Target, Autophagy-related protein 27 (ATG27) from Vanderwaltozyma polyspora: LKCANNRVLRKYHIDKHSAKKSVARDTPPSKTTEKWYVNPCEEHPADDIYDGCDKSDDICGIVMVDLPVFNKDPFVIKRIEATDMASFTATEESNALVLRYTGISWGQNMVAANIRYFCDKNSNEDEITSSIWANNDISIIIKGPSGCKK

Starting antibody Fv, with each chain numbered sequentially: VH: QVQLVQSGAEVKKPGSSVKVSCKASGYTFTEYWMNWVRQAPGQGLEWIGIIYPGDSDTRYNAKFQGRVTITVDKSTTTAYMELSSLRSEDTAVYFCARLEFEGWYEAFDIWGQGTTVTVSS VL: DIQMTQSPSSLSASVGDRVTITCKASQSIRYYVAWYQQKPGKAPKFLIYAASSLQSGVPDRFSGSGSGTDFTLTISSLQPEDFATYFCQQYYSYPYTFGQGTKLEIK

Folding the sequences together gives this model.
């Protein structure tokens, strides 16, 4: 009942939503795709999440490389997973609900994730609008109903 | 000191109702979830329901839905559990218990002394 | 509802013994397990949260382990005050559910 009884999270519509996004970058001679899945509170995650993600993950990030010049299928080179067993805090900042996970393993590094939810009352779905690496941390911005107070 | 003090033992007939009180002291009543849990003689523990006194957000075990009502009185820092349509299998010790929720854990950290409810014809 | 099944139902032991009590969940509950001690005529006393974390003031002879579906409470060197009934409890989802209890008795 991580979210239902949490003094911060219980105030928000976060318990009914997950979010997915795929972001492509040109990295010649390859193409790199980052896929993100964020589901901190949804009890029944979708069956069709990204290959290599665990349904119990709060956060899953996958980096894939596509080498079209060599006519090879895309393959995963990095996977980032966070669960509620990692250090987890929920806070309110200015306009955002903020979830912070620490102690996440990425290759041989330890990273942190910051998930910022902004309210969008005009949407029925959460949308990942940004996924940015800085100083070994991943910052993810989500706009949608989860950032709206009940 | 943090304390939950419950009302005294009750003897009830089948089909009647019982209302058990739980007076809280020594902490901010509106900041902690309050639970009701029962224990039949020689048996394990069974969760009845939960209320957040700050806004009266209330959840029930489906087994008791329709027969149980959990309420609070913020002015007296007292929680109540009312169970209706009593049956002999409702004979148990009824506990109130405070839920501590902090970061990654939940626990019933403070319990009332228990209220024995006996249902007999 | 998530069922919590404890084993054994009762256990006889002597002061100084190492005691192990197990708890199995009917589905994965990750580490959302608490353990309680209850003496006759008393309310339960909270011992362990998150499967393995000791509550403040609980003697370090108590320890917990496990994740997923299988959980263990261990008392490393039994003391006279440890003879009681022990319960596991899941807090992964509503309704909260408890194991049926393990009665620890003097041999």
């Amino acid at each position: 009942l991580k979210c239902a009884n949490n003094r911060v999270l219980r105030k928000y519509h976060i318990d009914k939503h997950s979010a997915k996004k795929s972001v492509a970058r040109d990295t010649p001679p390859s193409k790199t795709t980052e896929k993100w899945y964020v589901n901190p509170c949804e009890e029944h995650p979708a069956d069709d999440i990204y290959d290599g993600c665990d349904k119990s993950d709060d956060i899953c990030g996958i980096v894939m490389v596509d080498l079209p010049v060599f006519n090879k299928d895309p393959f995963v080179i990095k996977r980032i997973e966070a669960t509620d067993m990692a250090s987890f805090t929920a806070t309110e900042e200015s306009n955002a609900l903020v979830l912070r996970y620490t102690g996440i393993s990425w290759g041989q590094n330890m990273v942190a994730a910051n998930i910022r939810y902004f309210c969008d009352k005009n949407s029925n779905e959460d949308e990942i609008t940004s996924s940015i690496w800085a100083n070994n941390d991943i910052s993810i911005i989500i706009k949608g109903p989860s950032g709206c107070k009940k | 000191q943090v304390q939950l003090v419950q009302s005294g033992a009750e003897v009830k007939k089948p089909g009647s109702s019982v209302k058990v009180s739980c007076k809280a002291s020594g902490y901010t009543f509106t900041e902690y979830w309050m639970n009701w849990v029962r224990q039949a003689p020689g048996q394990g523990l069974e969760w009845i329901g939960i209320i957040y006194p700050g806004d009266s957000d209330t959840r029930y075990n489906a087994k008791f839905q329709g027969r149980v009502t959990i309420t609070v009185d913020k002015s007296t820092t007292t929680a109540y559990m009312e169970l209706s349509s009593l049956r002999s299998e409702d004979t148990a010790v009824y506990f109130c218990a405070r839920l501590e929720f902090e970061g990654w854990y939940e626990a019933f950290d403070i319990w009332g002394q228990g209220t024995t409810v006996t249902v007999s014809s | 509802d998530i069922q919590m099944t404890q084993s054994p139902s009762s256990l006889s032991a002597s002061v100084g013994d190492r005691v192990t009590i197990t708890c199995k969940a009917s589905q994965s509950i990750r580490y959302y397990v608490a353990w309680y001690q209850q003496k006759p005529g008393k309310a339960p006393k909270f011992l362990i949260y998150a499967a393995s974390s000791l509550q403040s003031g609980v003697p370090d002879r108590f320890s917990g382990s496990g994740s997923g579906t299988d959980f263990t409470l261990t008392i490393s060197s039994l003391q006279p005050e440890d003879f009681a009934t022990y319960f596991c409890q899941q807090y992964y989802s509503y309704p909260y559910t408890f194991g049926q209890g393990t009665k620890l008795e003097i041999k």

All structures and binding effects here come from computation rather than measurement.

Trial 1. The starting design, the first incumbent, cannot be placed reliably on the target, so its contacts are unknown. What do heavy E31D and light Y31S, V33L and A34N do?

Prediction: Predicted affinity rises sharply, and this design becomes the incumbent. Heavy D31 forms a backbone hydrogen bond with target R7, and light S31 grazes target M85. Light L33 and N34 make no lasting contact but may shape their loop. No single mutation can be credited.

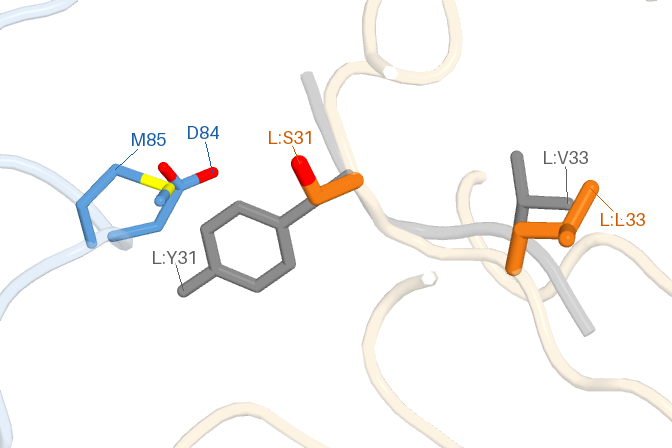
Light Y31S and V33L with target D84 and M85, showing old side chains in gray, new ones in orange and target residues in blue. The close-ups each come from a single predicted structure, whose polar contacts are dashed; the discussion ignores those that don't recur across predictions.

Trial 2. Heavy W104, in CDR-H3, rests against target K2, C3, L9, D84, F88 and Y101, while light A50, in CDR-L2, has no stable contact. How do heavy W104Y and light A50K fare?

Prediction: Predicted affinity is probably lower, so the incumbent stays. Heavy Y104 hydrogen-bonds to target D58 and the T83 backbone but lacks the C3, L9 and Y101 contacts. Light K50 bonds to the target D84 backbone. Burying a hydroxyl may cost more than these bonds repay.

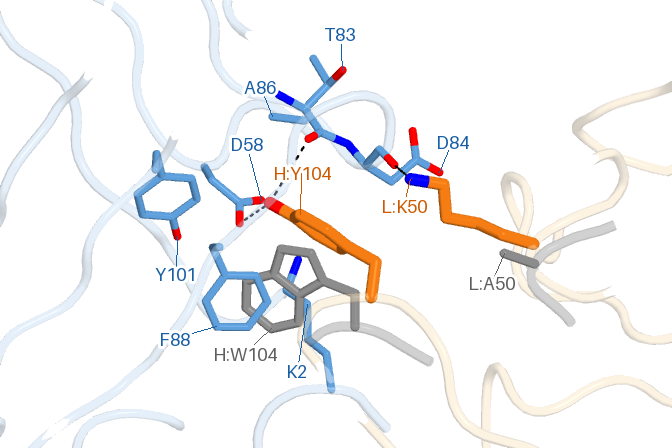
Heavy W104Y and light A50K with target D58, T83, D84, F88 and Y101.

Trial 3. Heavy I50, in CDR-H2, makes no lasting contact, and heavy L99, in CDR-H3, touches target N5. What follows from heavy I50H and L99R?

Prediction: The pair is predicted to destabilize the complex severely and is dropped. No reliable pose remains to explain why. Arginine may be too long and too positive near target N5 and R7, though the histidine could also be responsible.

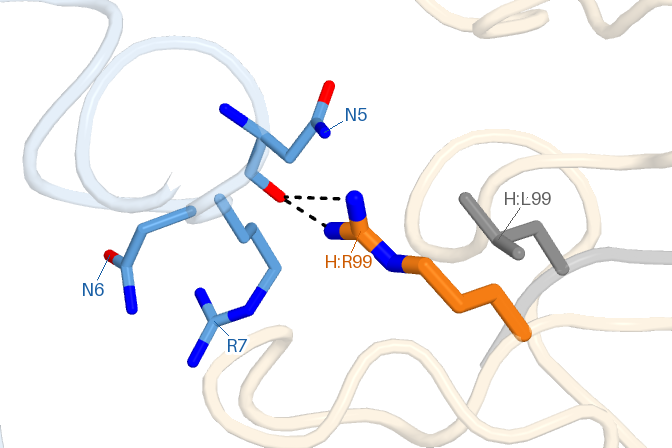
Heavy L99R with target N5, N6 and R7.

Trial 4. Heavy F101 lies against target N6, and light A50 has no steady partner. What happens with heavy F101H and light A50K?

Prediction: Predicted affinity is about level, and the incumbent stays. Heavy H101 touches target N5 and N6 and hydrogen-bonds to the K2 backbone. Light K50 bonds to the backbone of target M85 and A86. These bonds may merely replace bonds to water.

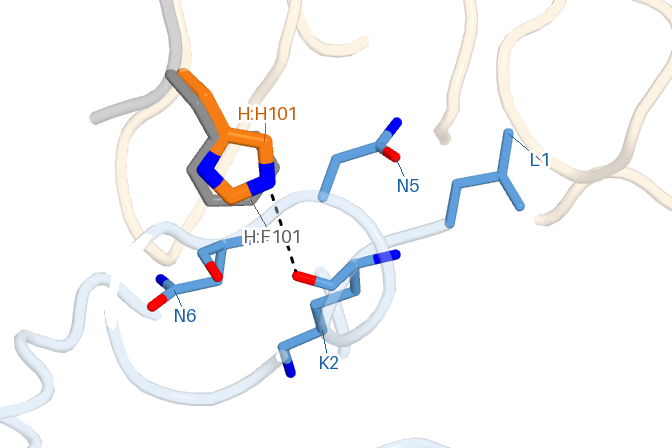
Heavy F101H with target K2, N5 and N6.

Trial 5. Heavy W104 occupies the patch around target F88 and Y101, while light A50 is unengaged. What about heavy W104F with light A50K?

Prediction: The incumbent remains, as predicted affinity hardly moves. Heavy F104 keeps both aromatic neighbors, and light K50 bonds to the target D84 backbone. A nonpolar ring apparently suffices in this patch.

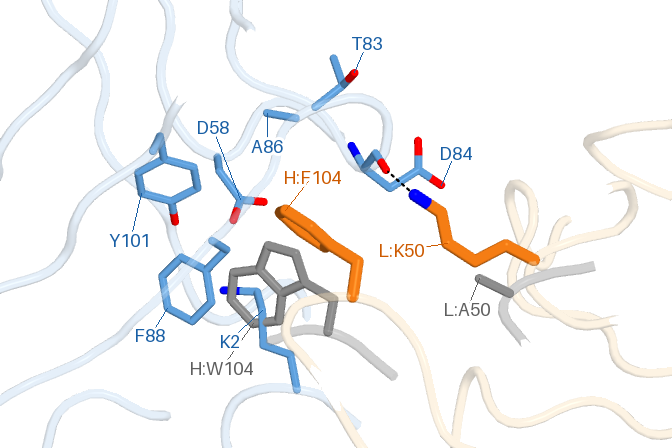
Heavy W104F and light A50K with target K2, D84, F88 and Y101.

Trial 6. Heavy Y52, in CDR-H2, leans on target R10, and light A50 still lacks a partner. What is the effect of heavy Y52W and light A50K?

Prediction: The pair is predicted to stabilize the complex and is carried forward. Heavy W52 stays against target R10, and light K50 touches target D84 and bonds to its backbone. Heavy R59 and light R30 gain bonds to the backbone of target A4 and S56, respectively. Since light A50K brings no gain in earlier pairings, the broader ring against arginine plausibly matters, though neither mutation is tested alone.

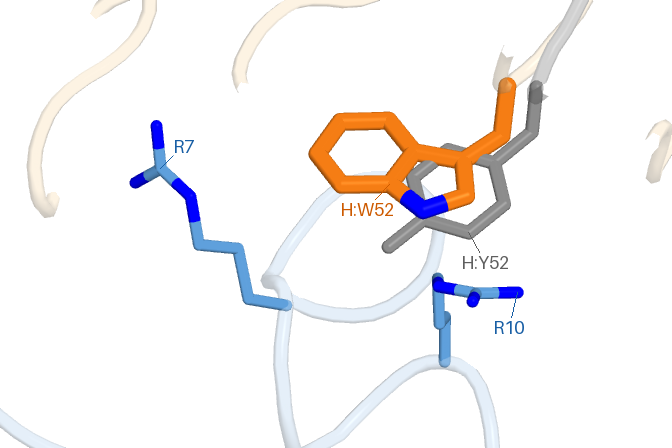
Heavy Y52W with target R7 and R10.

Trial 7. Heavy W52 contacts target R10, whereas heavy E100 and Y105 have no consistent contacts. How does the complex respond to heavy W52Y, E100T and Y105T?

Prediction: Predicted affinity falls steeply, and the incumbent stays. The binder no longer has a dependable pose. Tyrosine at heavy 52 allows one in earlier trials, so suspicion falls on the CDR-H3 mutations, which may disturb the loop carrying heavy W104.

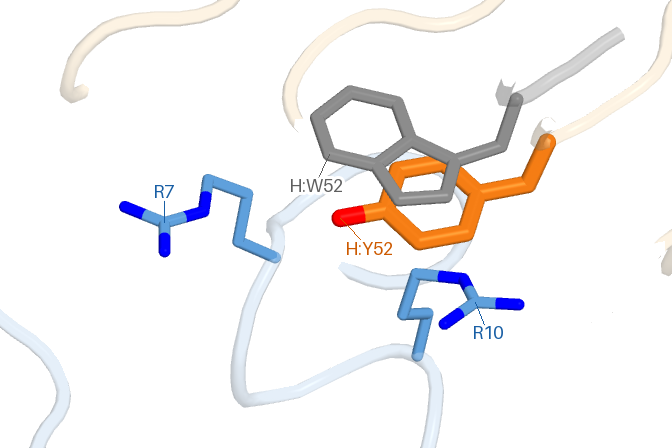
Heavy W52Y with target R7 and R10.

Trial 8. Light R30, in CDR-L1, forms salt bridges with target E42 and D84 and bonds to the S56 backbone. Light S31 and heavy Y105 lack steady partners. What do heavy Y105T and light R30K and S31R do?

Prediction: Predicted affinity is essentially unchanged, so none is kept. Light K30 retains only target E42, light R31 touches target D84 and M85, and heavy T105 stays unengaged. Gains and losses may cancel. The tolerance of heavy Y105T points to heavy E100T as the likelier cause in trial 7.

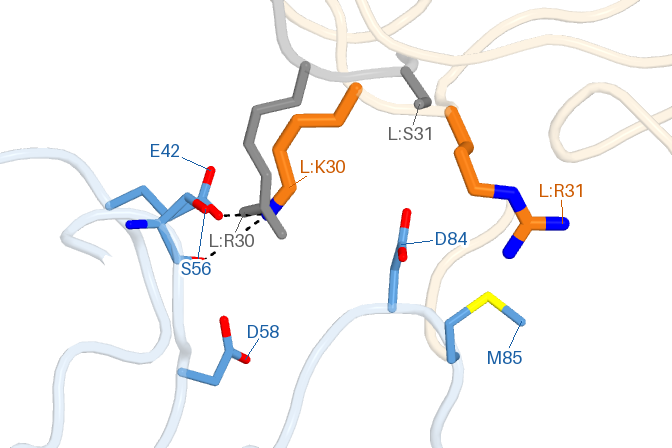
Light R30K and S31R with target E42, S56, D84 and M85.

Trial 9. Heavy F101 rests on target N5, which heavy I50 only brushes. Heavy Y105 and light S53 and Q55 make no lasting contact. What comes of heavy I50Q, F101I and Y105T with light S53T and Q55E?

Prediction: Predicted affinity is higher, and all five enter the incumbent. The new residues contact the target much as the old ones do, while light R30 loses target S56. The contacts do not explain the gain.

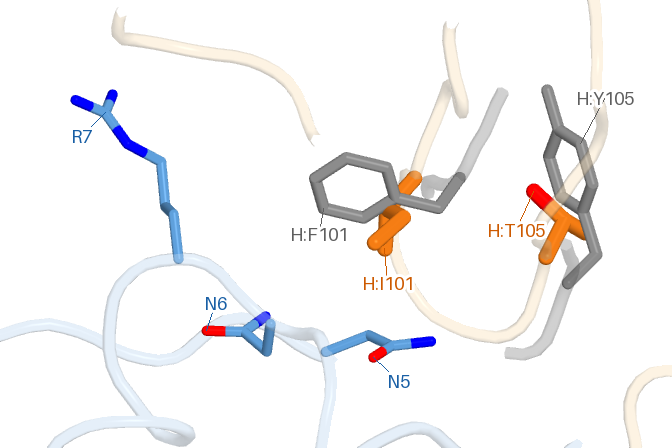
Heavy F101I and Y105T with target N5, N6 and R7.

Trial 10. Heavy A107 and I110, late in CDR-H3, have no regular target partners. How do heavy A107Y and I110Y fare?

Prediction: They leave predicted affinity about where it is and are not kept. Neither tyrosine engages the target, which probably explains why. Contacts around target L1, K2 and N5 reshuffle.

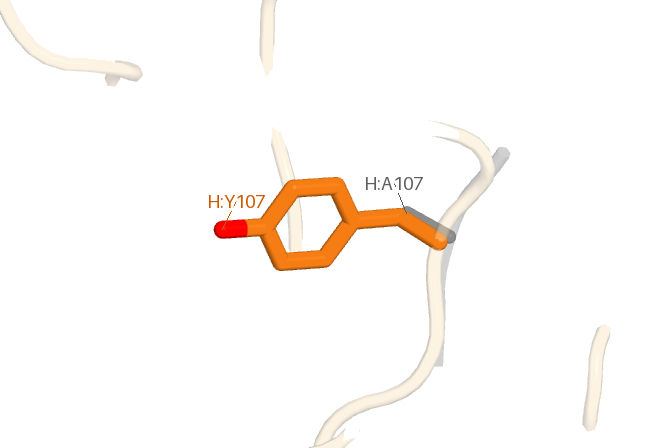
Heavy A107Y, with no target residue close enough to draw.

Trial 11. Heavy I101 touches target N5, unlike the unengaged heavy A107 and I110. What if heavy I101F joins A107Y and I110Y?

Prediction: Predicted affinity holds steady, and so does the incumbent. Heavy F101 reaches target K2, N5 and N6 and makes a backbone hydrogen bond with R7, while the tyrosines add no contacts. Heavy E106 loses packing against target L1 and N5, perhaps offsetting the gains.

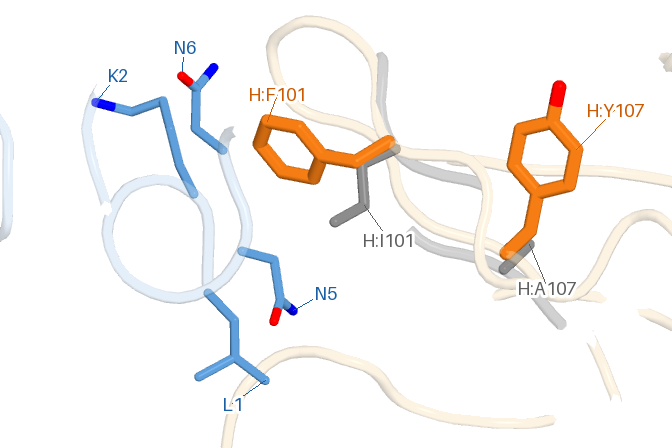
Heavy I101F and A107Y with target L1, K2, N5 and N6.

Trial 12. Heavy W104 now sits among target K2, D58, T83, D84, F88 and Y101 and bonds to the A86 backbone. Heavy I110 has no stable contact. What follows from heavy W104F and I110Y?

Prediction: The complex is predicted to be about as stable, so the incumbent stays. Heavy F104 keeps those neighbors without the hydrogen bond, and heavy Y110 is unengaged. Aromatic packing seems to matter more than that bond, although new bonds from heavy Q50 and E106 may compensate.

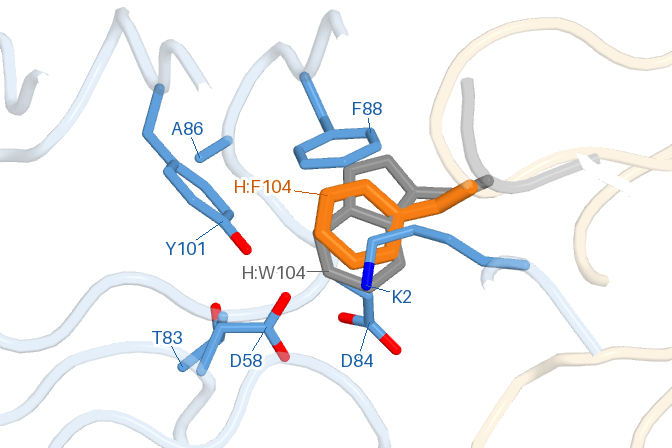
Heavy W104F with target D84, A86, F88 and Y101.

Trial 13. Heavy A107 has no consistent target contact. What does heavy A107Y do alone?

Prediction: Little changes in predicted affinity, and the mutation is set aside. The tyrosine finds no partner either, suggesting that this position tolerates bulk without using it.

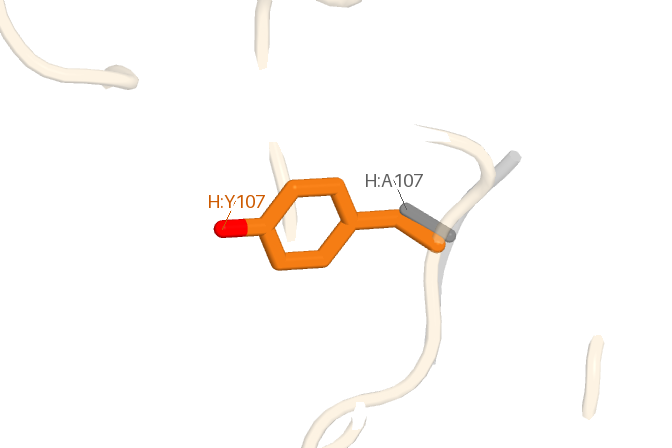
Heavy A107Y, with no target residue within drawing range.

Trial 14. Heavy I101 touches target N5, and heavy W104 fills the patch by target F88 and Y101. What happens with heavy I101V and W104F?

Prediction: Predicted affinity is much the same, leaving the incumbent in place. Heavy V101 still reaches target N5, and heavy F104 keeps most of the patch, though not target A86 or Y101. The smaller side chains apparently preserve enough packing.

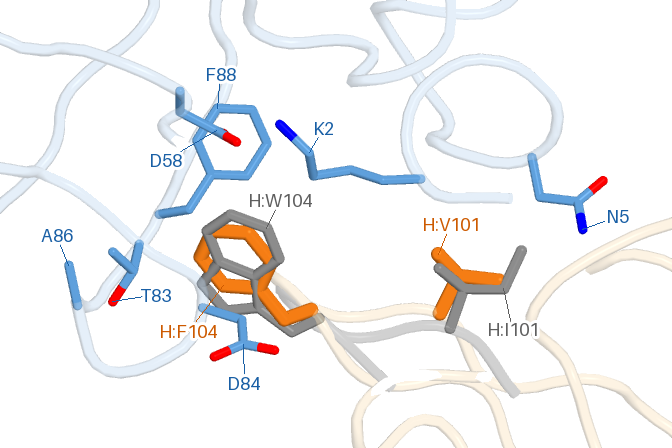
Heavy W104F and I101V with target K2, N5, D84 and F88.

The best design overall comes from trial 9, with far higher predicted affinity than the start and a moderately confident modelled interface: VH: QVQLVQSGAEVKKPGSSVKVSCKASGYTFTDYWMNWVRQAPGQGLEWIGQIWPGDSDTRYNAKFQGRVTITVDKSTTTAYMELSSLRSEDTAVYFCARLEIEGWTEAFDIWGQGTTVTVSS VL: DIQMTQSPSSLSASVGDRVTITCKASQSIRSYLNWYQQKPGKAPKFLIYKASTLESGVPDRFSGSGSGTDFTLTISSLQPEDFATYFCQQYYSYPYTFGQGTKLEIK

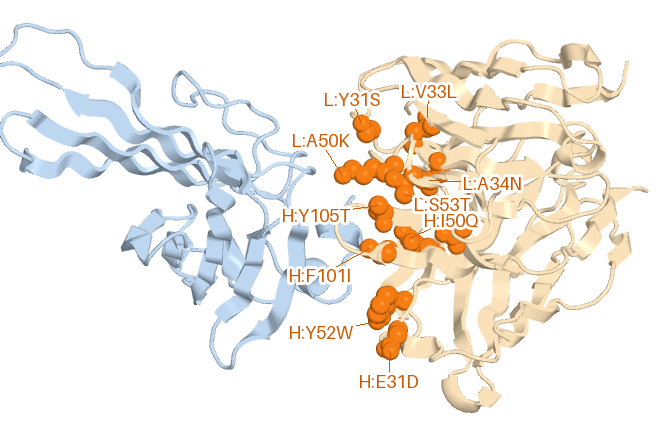
The final complex, with the target pale blue, the binder pale orange and side chains that differ from the start as orange spheres.

The predictions favor an aromatic ring at heavy 104, tryptophan or phenylalanine, against the patch around target F88. Target R7 and R10 suit a broad ring at heavy 52, flanked by salt bridges from heavy D31, D55 and D57. The acidic target E42 and D84 suit basic residues at light 30 and 50, helped by light Y32. Target N5 takes hydrogen bonds from heavy W33 and E106 and light Y94 and Y96, with the last three also touching target L1. Beside target N5, heavy 101 accepts several side chains.

The predictions disfavor heavy I50H with L99R, probably tyrosine at heavy 104 and, by inference, threonine in place of heavy E100, even though that glutamate has no steady target contact. Tyrosines at heavy 107 and 110 bring no predicted benefit, and extra hydrogen bonds alone do not reliably raise predicted affinity.